# Editing a nanobody against a SnoaL-like protein

The target was a SnoaL-like domain-containing protein from Micrococcaceae: MTAETTTAARGVDADVEAIRRLTHEYSWAVDNARLDDIVALFAEDAEWDVTAFGMEVVRGTEAIRAFYTGLIENTTHRCHLALNHRIDVDGDTAAATVYIHAFVTTGDGRRDESLGYYADSYVRTSQGWKFQRRAAYPLLPAPPAPV

The starting binder was a nanobody: EVQLLESGGGLVQAGDSLRLSCAASGRTFGISLMGWFRQAPGKEREFVAAINLIFRWKYYADSVKGRFTISRDNAKNTVYLQMNSLKPEDTAIYYCAALVGRPSVLPSRPEIYDYWGQGTQVTVSS

In silico complex, binder last:
Amino acid sequence: MTAETTTAARGVDADVEAIRRLTHEYSWAVDNARLDDIVALFAEDAEWDVTAFGMEVVRGTEAIRAFYTGLIENTTHRCHLALNHRIDVDGDTAAATVYIHAFVTTGDGRRDESLGYYADSYVRTSQGWKFQRRAAYPLLPAPPAPV
Amino acid sequence: EVQLLESGGGLVQAGDSLRLSCAASGRTFGISLMGWFRQAPGKEREFVAAINLIFRWKYYADSVKGRFTISRDNAKNTVYLQMNSLKPEDTAIYYCAALVGRPSVLPSRPEIYDYWGQGTQVTVSS
């Protein structure tokens, strides 16, 4: 029966699109300081893994809210560009690699820029797809120490 | 071992300013978070401000936001707390604290800090 295969393929395509939208909603919510919206994109037991940037893993709703509160309170401008998605769906879970190009202006006026990628996992919930884990990595090697 | 030394406390009148200093010495490599706490007689130690040295993020308790500023000397292992518009309610012993290793996103929790100074008294009279 070919209908079952066609339905499964269309379900995967819809899930891929929903996950892509989730990653764009993250960027929009972060950039516009929509703290409740940011937190709502994560599962309650989710992990935000920023250890590649020197922070401990951020686990669960309280800590995730605290991280983004810190970001919002210490920056005046934010721009997160999520690009080059590679999304793999397996039933009610999914994984992705997403390039991230991000800019912030800090409270003291310094502009910081990063180019990296997210290694994501997602879970389907009754409220739609959510981040189960997001890990951030620098894409480029560290610059050489100044001479 | 890290040693923390607070200075700059004193007796002032309401509305005055003070600047506290916390100098870190010893094995200071790897300090990633420095904070200020205060304790009035008979009360629990209360978070005041912190600076995350990895992201250079500053954190303030609501009671001091807009009046106190935490900063760091670029060349030294010293953090400062500039306290403006002081109120009698700010009277306390002020303690410096430091964390070595990866910093927490919840700097208001005193139990995360590895090292503590001896404190400096701030007294604000009406």
């Amino acid at each position: 029966m070919t209908a079952e295969t066609t339905t499964a393929a269309r379900g995967v395509d819809a899930d891929v699109e929903a996950i892509r939208r989730l990653t764009h909603e993250y960027s929009w919510a972060v950039d516009n300081a929509r703290l409740d919206d940011i937190v709502a994109l994560f599962a309650e037991d989710a992990e935000w893994d920023v250890t590649a940037f020197g922070m401990e893993v951020v686990r669960g709703t309280e800590a995730i809210r605290a991280f983004y509160t810190g970001l919002i309170e210490n920056t005046t401008h934010r721009c997160h560009l999520a690009l080059n998605h590679r999304i793999d769906v397996d039933g009610d879970t999914a994984a992705a690699t997403v390039y991230i190009h991000a800019f912030v202006t800090t409270g003291d006026g310094r502009r910081d820029e990063s180019l990296g990628y997210y290694a994501d996992s997602y879970v389907r919930t009754s409220q739609g797809w959510k981040f189960q884990r997001r890990a951030a990595y620098p894409l480029l090697p560290a610059p050489p120490a100044p001479v | 071992e890290v040693q923390l030394l607070e200075s700059g406390g004193g007796l002032v009148q309401a509305g005055d300013s003070l600047r506290l200093s916390c100098a870190a010495s010893g094995r200071t490599f790897g300090i990633s978070l420095m904070g200020w706490f205060r304790q009035a007689p008979g009360k629990e130690r209360e978070f005041v401000a912190a600076i995350n040295l990895i992201f250079r993020w500053k954190y303030y308790a609501d009671s001091v936001k807009g009046r106190f500023t935490i900063s760091r000397d670029n060349a030294k292992n010293t953090v400062y707390l500039q306290m403006n518009s002081l109120k009698p309610e700010d009277t306390a012993i002020y303690y410096c604290a430091a964390l070595v290793g990866r910093p927490s996103v919840l700097p208001s929790r005193p139990e995360i800090y590895d090292y503590w100074g001896q404190g400096t008294q701030v007294t604000v009279s009406s």

The site combined a loop carrying target Gly54, Met55 and Glu56 with a helical surface around target Ala63, Ala66 and Phe67. The nanobody met it mainly through two loops, CDR2 and CDR3. Residues are numbered sequentially along each chain, without an antibody scheme. All structures and outcomes here were computed, and none was confirmed by experiment.

## Trial 1: R102Y

Binder Arg102, in CDR3, lay against target Thr51, Gly54, Met55 and Glu56. With tyrosine there, the design was a poorer predicted binder than the start. The ring touched the same residues, so the cost may have been losing a positive charge beside target Glu56.

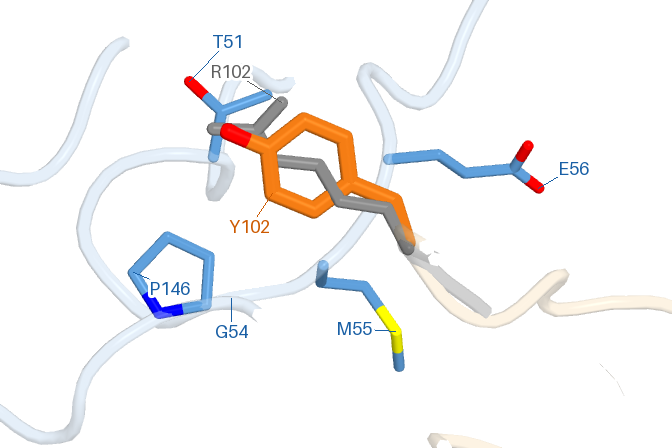
R102Y near target Thr51, Gly54, Met55 and Glu56, with the old side chain gray, the new one orange and target residues blue. In every panel, a dashed line is a polar contact in that particular model; some don't hold up in repeat predictions, and the text doesn't count them.

## Trial 2: R102G/S104A

These edits removed the side chain of binder Arg102 and the hydroxyl of binder Ser104, which hydrogen-bonded to target Glu56. The pair was expected to reduce affinity greatly. The glycine backbone bonded to target Glu56, but the alanine made no lasting contact. Lost packing probably mattered, though neither edit was tested alone.

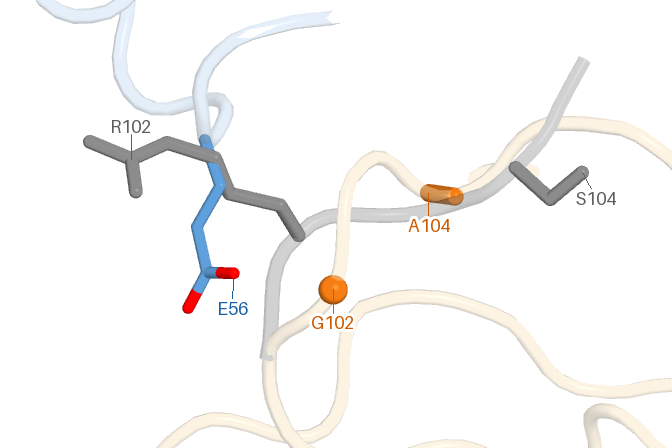
R102G/S104A near target Glu56, with the old binder laid onto the new pose.

## Trial 3: V105L

Binder Val105, in CDR3, sat among target Met55, Val58, Ala63 and Phe67. Leucine underperformed in silico. It kept only target Val58 and Phe67, and neighboring binder Leu106 lost target Ala66, suggesting that the longer side chain fitted this hydrophobic patch poorly.

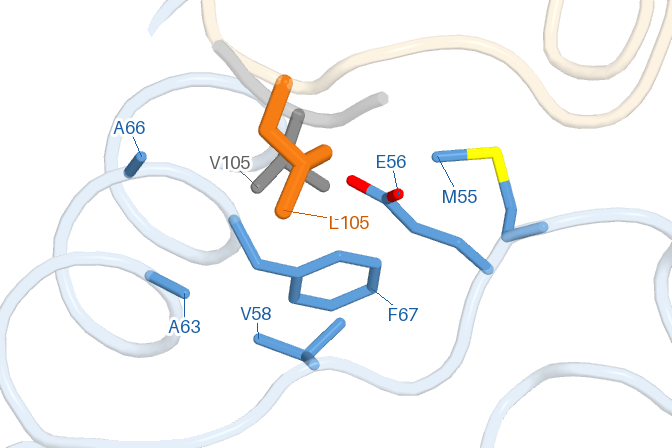
V105L among target Met55, Val58, Ala63 and Phe67.

## Trial 4: V100Q/R102G

Binder Val100, which had no steady target partner, became glutamine, while glycine again replaced binder Arg102 beside the target loop. By the model, the variant was far less likely to bind. It could not be placed reliably, leaving no contacts to interpret.

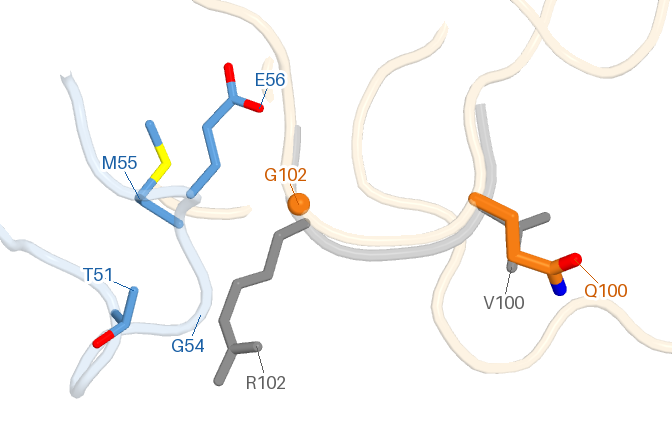
V100Q/R102G with target Thr51, Gly54, Met55 and Glu56.

## Trial 5: K58S/V105L

V105L returned alongside serine in place of binder Lys58, a CDR2 residue whose backbone hydrogen-bonded to target Asn74. The result was expected to be a much weaker binder. The backbone bond survived, and leucine again missed target Ala63. Since V105L alone cost less, K58S probably added harm that the contacts did not explain.

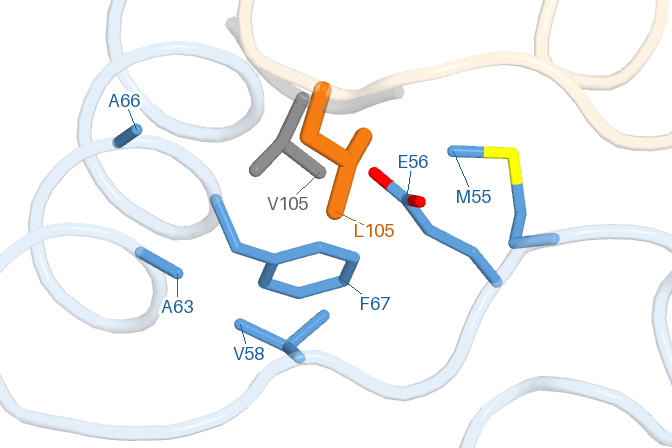
V105L beside target Met55, Val58, Ala63 and Phe67.

## Trial 6: F55G/R102K

Binder Phe55, in CDR2, nestled against target Phe53, Met55 and Phe67. It became glycine, and binder Arg102 became lysine. This design underperformed badly in silico and had no dependable placement. Removing a ring from a hydrophobic cluster was a plausible cause, but the lysine may have contributed.

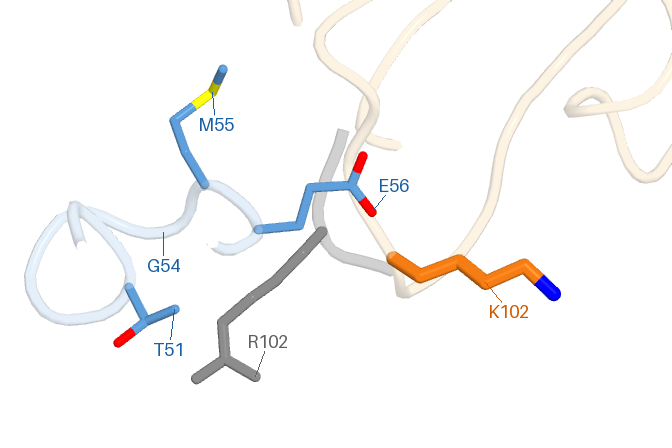
R102K near target Thr51, Gly54, Met55 and Glu56, with the variant laid onto the earlier design's pose.

## Trial 7: L99K/S104D

Two charges entered CDR3: lysine for binder Leu99, which had no stable target contact, and aspartate for binder Ser104, the partner of target Glu56. Together they were expected to enhance affinity, and the design became the running best. The lysine found no steady partner, the aspartate only grazed target Met55, and binder Ile54 settled against that methionine. These contacts did not clearly explain the gain or single out either edit.

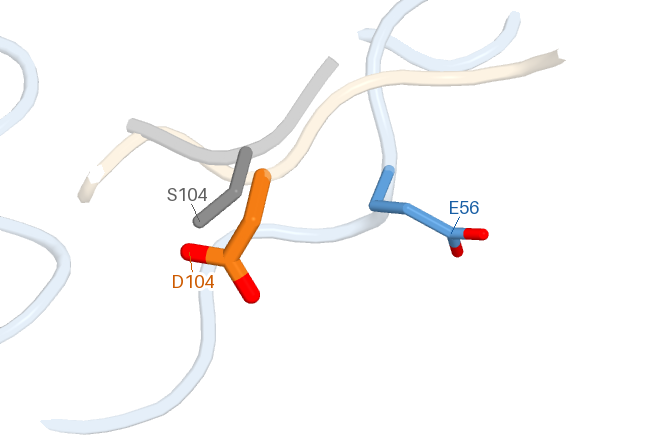
S104D beside target Glu56.

## Trial 8: P103R/L106Y

In CDR3, binder Pro103 touched target Met55 and shared a backbone hydrogen bond with target Glu56, while binder Leu106 rested on target Ala66. Substituting arginine and tyrosine gave a far poorer predicted binder. No trustworthy arrangement emerged, and the trial could not separate the two edits.

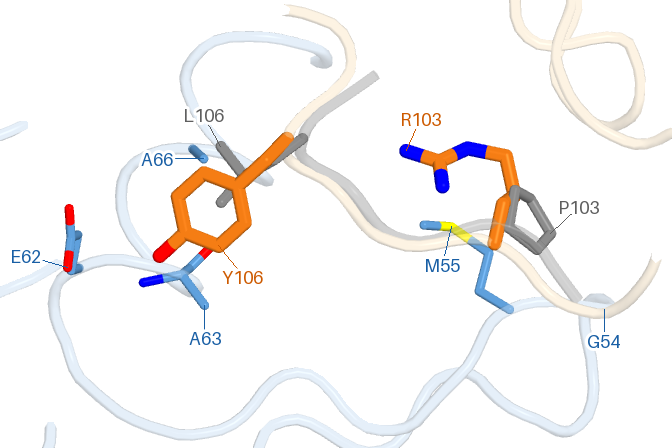
P103R/L106Y with target Gly54, Met55, Glu62, Ala63 and Ala66.

## Trial 9: W57I

Binder Trp57, in CDR2, spread across target Phe67, Gly70, Leu71 and Asn74. Isoleucine made the nanobody much less likely to bind, by the model, and left its position uncertain. A glycine leaves a shallow hollow on a helix, and the broad tryptophan ring probably covered this one as isoleucine could not.

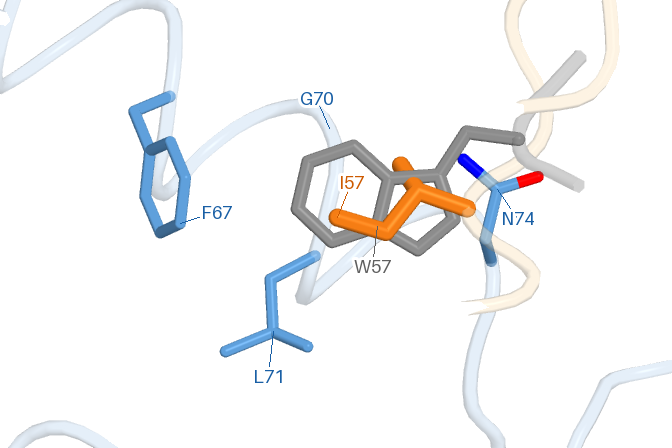
W57I against target Phe67, Gly70, Leu71 and Asn74.

## Trial 10: L53E/V105A

Glutamate replaced binder Leu53, a CDR2 residue without lasting target contact. Alanine replaced binder Val105, which by then touched target Ala63, Ala66 and Phe67. Predicted affinity was about the same, and neither edit was kept. The glutamate stayed unengaged, while alanine touched target Val58 and Phe67, hinting that this patch tolerated shrinking better than growth.

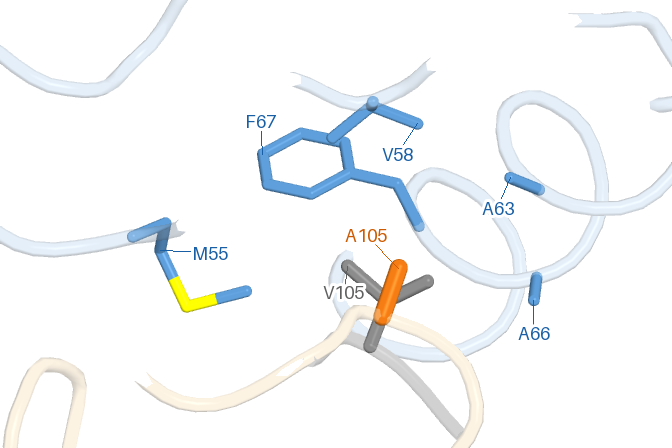
V105A among target Val58, Ala63, Ala66 and Phe67.

## Trial 11: P103F

Phenylalanine took the place of binder Pro103, beside target Met55 and Glu56. It roughly matched the running best in silico and was not carried forward. Both contacts persisted, but binder Ile54 and Phe55 lost some packing as binder Val105 gained some, so the ring apparently offered no net benefit.

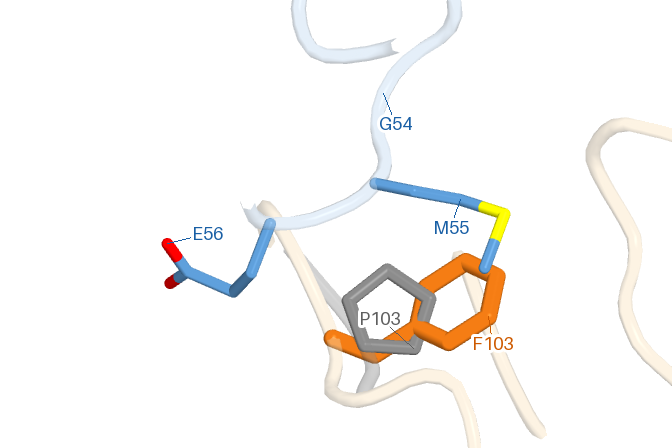
P103F beside target Gly54, Met55 and Glu56.

## Trial 12: P103A

The same proline, lying along the target loop, became alanine. This variant was expected to be a stronger binder and became the running best. Alanine still touched target Met55 and bonded backbone to backbone with both target Gly54 and Glu56. Binder Lys99 also gained a salt bridge to target Glu56.

Unlike proline, alanine has an amide hydrogen to donate, which may have improved the pairing. Phenylalanine has one too, so small size probably also mattered.

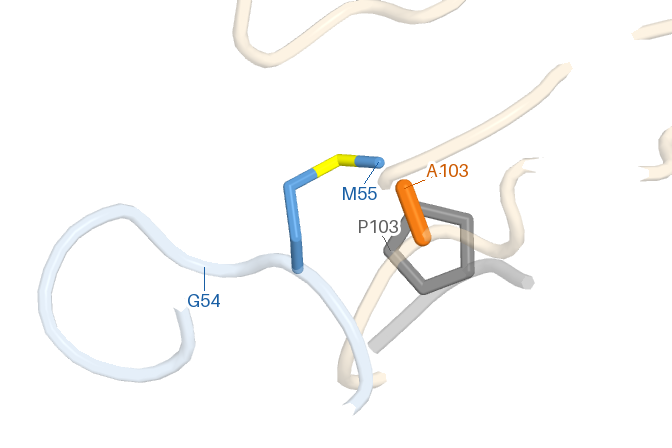
P103A beside target Gly54 and Met55.

## Trial 13: F55Y

This edit added a hydroxyl to binder Phe55, amid target Phe53, Met55 and Phe67. It was expected to reduce affinity. Tyrosine lost target Phe67, and binder Ala103 lost its packing with target Met55. The polar tip was probably awkward in such an oily cluster.

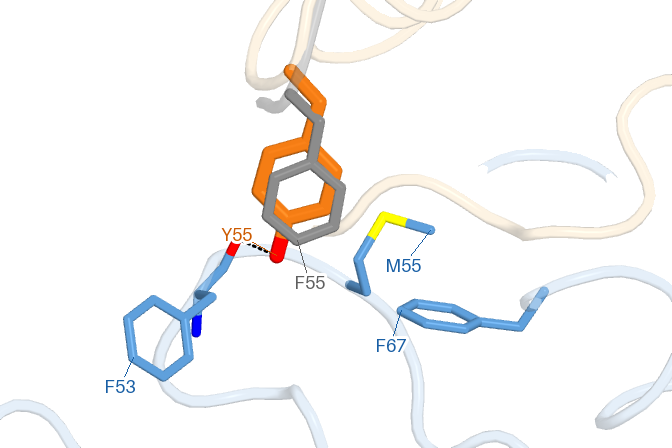
F55Y among target Phe53, Met55 and Phe67.

## Trial 14: I54L/G101P

Binder Ile54, in CDR2, leaned on target Gly54, which binder Gly101, in CDR3, only brushed. Changing them to leucine and proline produced a much poorer predicted binder with no reliable docking position. Proline may have distorted CDR3, although the leucine could not be ruled out.

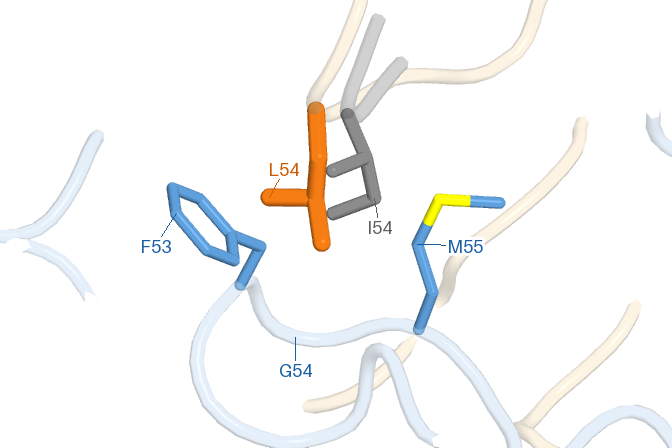
I54L near target Phe53, Gly54 and Met55.

## Trial 15: G101R/A103F

Two small binder residues facing the target loop, Gly101 and Ala103, became arginine and phenylalanine. In silico, the design underperformed by a wide margin. Phenylalanine kept the backbone bonds, but arginine found no steady partner, binder Lys99 lost its salt bridge, and binder Phe55 lost target Phe67. The combined bulk may have displaced these neighbors.

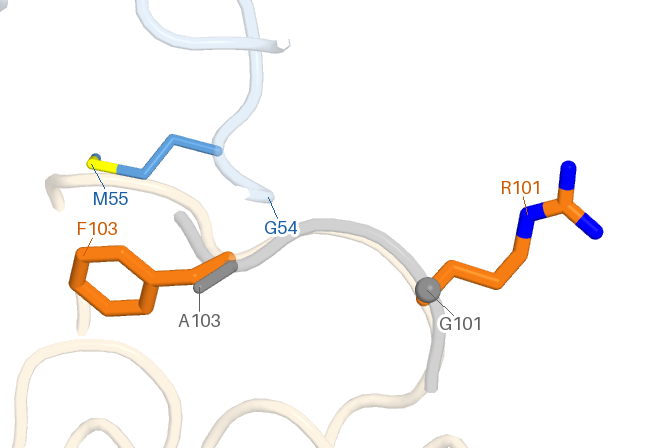
G101R/A103F near target Gly54 and Met55.

## Trial 16: N52I

Binder Asn52, in CDR2, made only glancing contact with target Met55. With isoleucine, the nanobody was less likely to bind, by the model. The new side chain did pack against target Met55, but binder Ile54 lost target Gly54 and binder Phe55 lost target Phe67. The added packing seemingly came at the expense of more useful contacts.

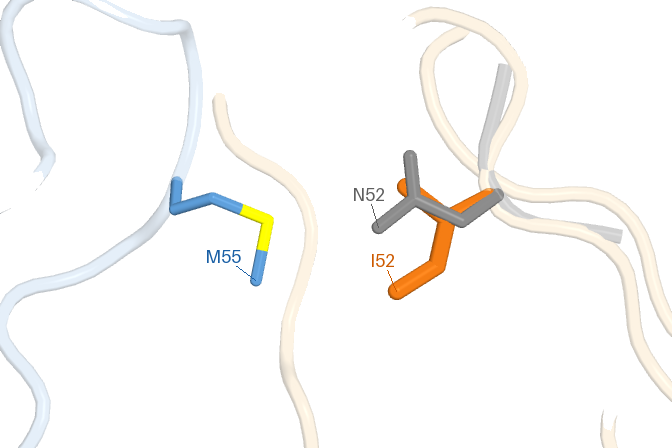
N52I beside target Met55.

## Trial 17: L106Y

Binder Leu106, resting on target Ala66, became tyrosine, this time as a lone edit. The variant outperformed the running best in silico and replaced it. Tyrosine covered target Ala63 and Ala66 and hydrogen-bonded to the backbone of the former. These small alanines probably left room for a ring and its hydroxyl. That cast suspicion on P103R in trial 8, although the surrounding sequence differed.

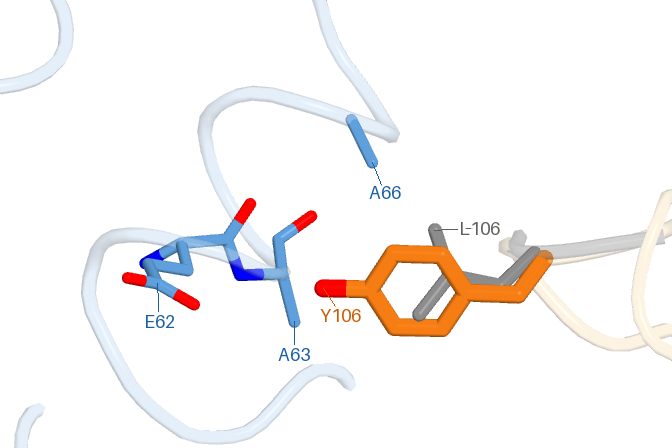
L106Y against target Glu62, Ala63 and Ala66.

## Trial 18: F55W

Tryptophan replaced binder Phe55 among target Phe53, Met55 and Phe67. Expected affinity was essentially unchanged, so the running best stood. The larger ring kept both target phenylalanines, traded target Met55 for Val50, and hydrogen-bonded to the backbone of target Phe53. Binder Arg56 lost target Pro146, and the gains and losses may have cancelled.

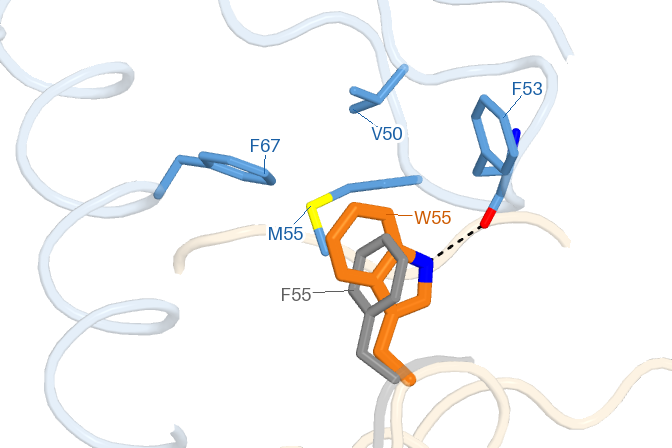
F55W among target Val50, Phe53, Met55 and Phe67.

## The final design and what this target wants

The best design came from trial 17 and carried L99K/P103A/S104D/L106Y. It was a far better predicted binder than the start, with a confidently modelled interface.

Its sequence was: EVQLLESGGGLVQAGDSLRLSCAASGRTFGISLMGWFRQAPGKEREFVAAINLIFRWKYYADSVKGRFTISRDNAKNTVYLQMNSLKPEDTAIYYCAAKVGRADVYPSRPEIYDYWGQGTQVTVSS

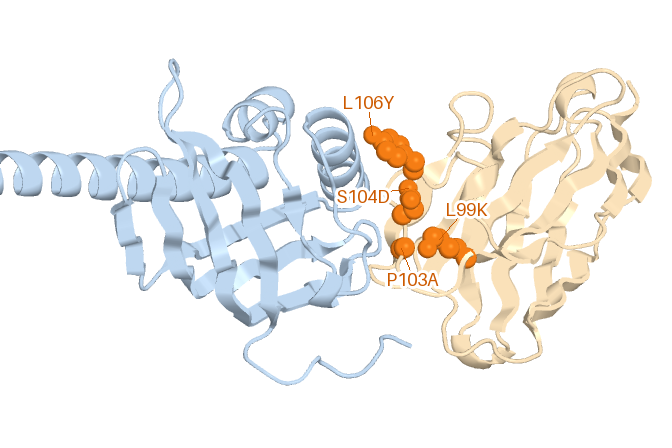
The final complex, with the target pale blue, the binder pale orange and the side chains changed by L99K/P103A/S104D/L106Y as orange spheres.

In the binder's CDR2, the predictions favored two aromatic anchors: Trp57 over the target helix at Gly70, and phenylalanine or tryptophan at position 55 against target Phe53 and Phe67. Along the target loop, they favored binder Arg102 for packing, a small Ala103 for backbone pairing, and Lys99 opposite target Glu56, though that lysine was only introduced together with binder Asp104. Near target Ala63 and Ala66, they favored a compact hydrophobic residue at binder position 105 and tyrosine at 106.

The predictions argued against isoleucine at binder positions 52 and 57, tyrosine at 55 and 102, and leucine at 105. Paired edits that replaced binder Gly101 or Arg102 also fared much worse, so both residues looked safest left alone.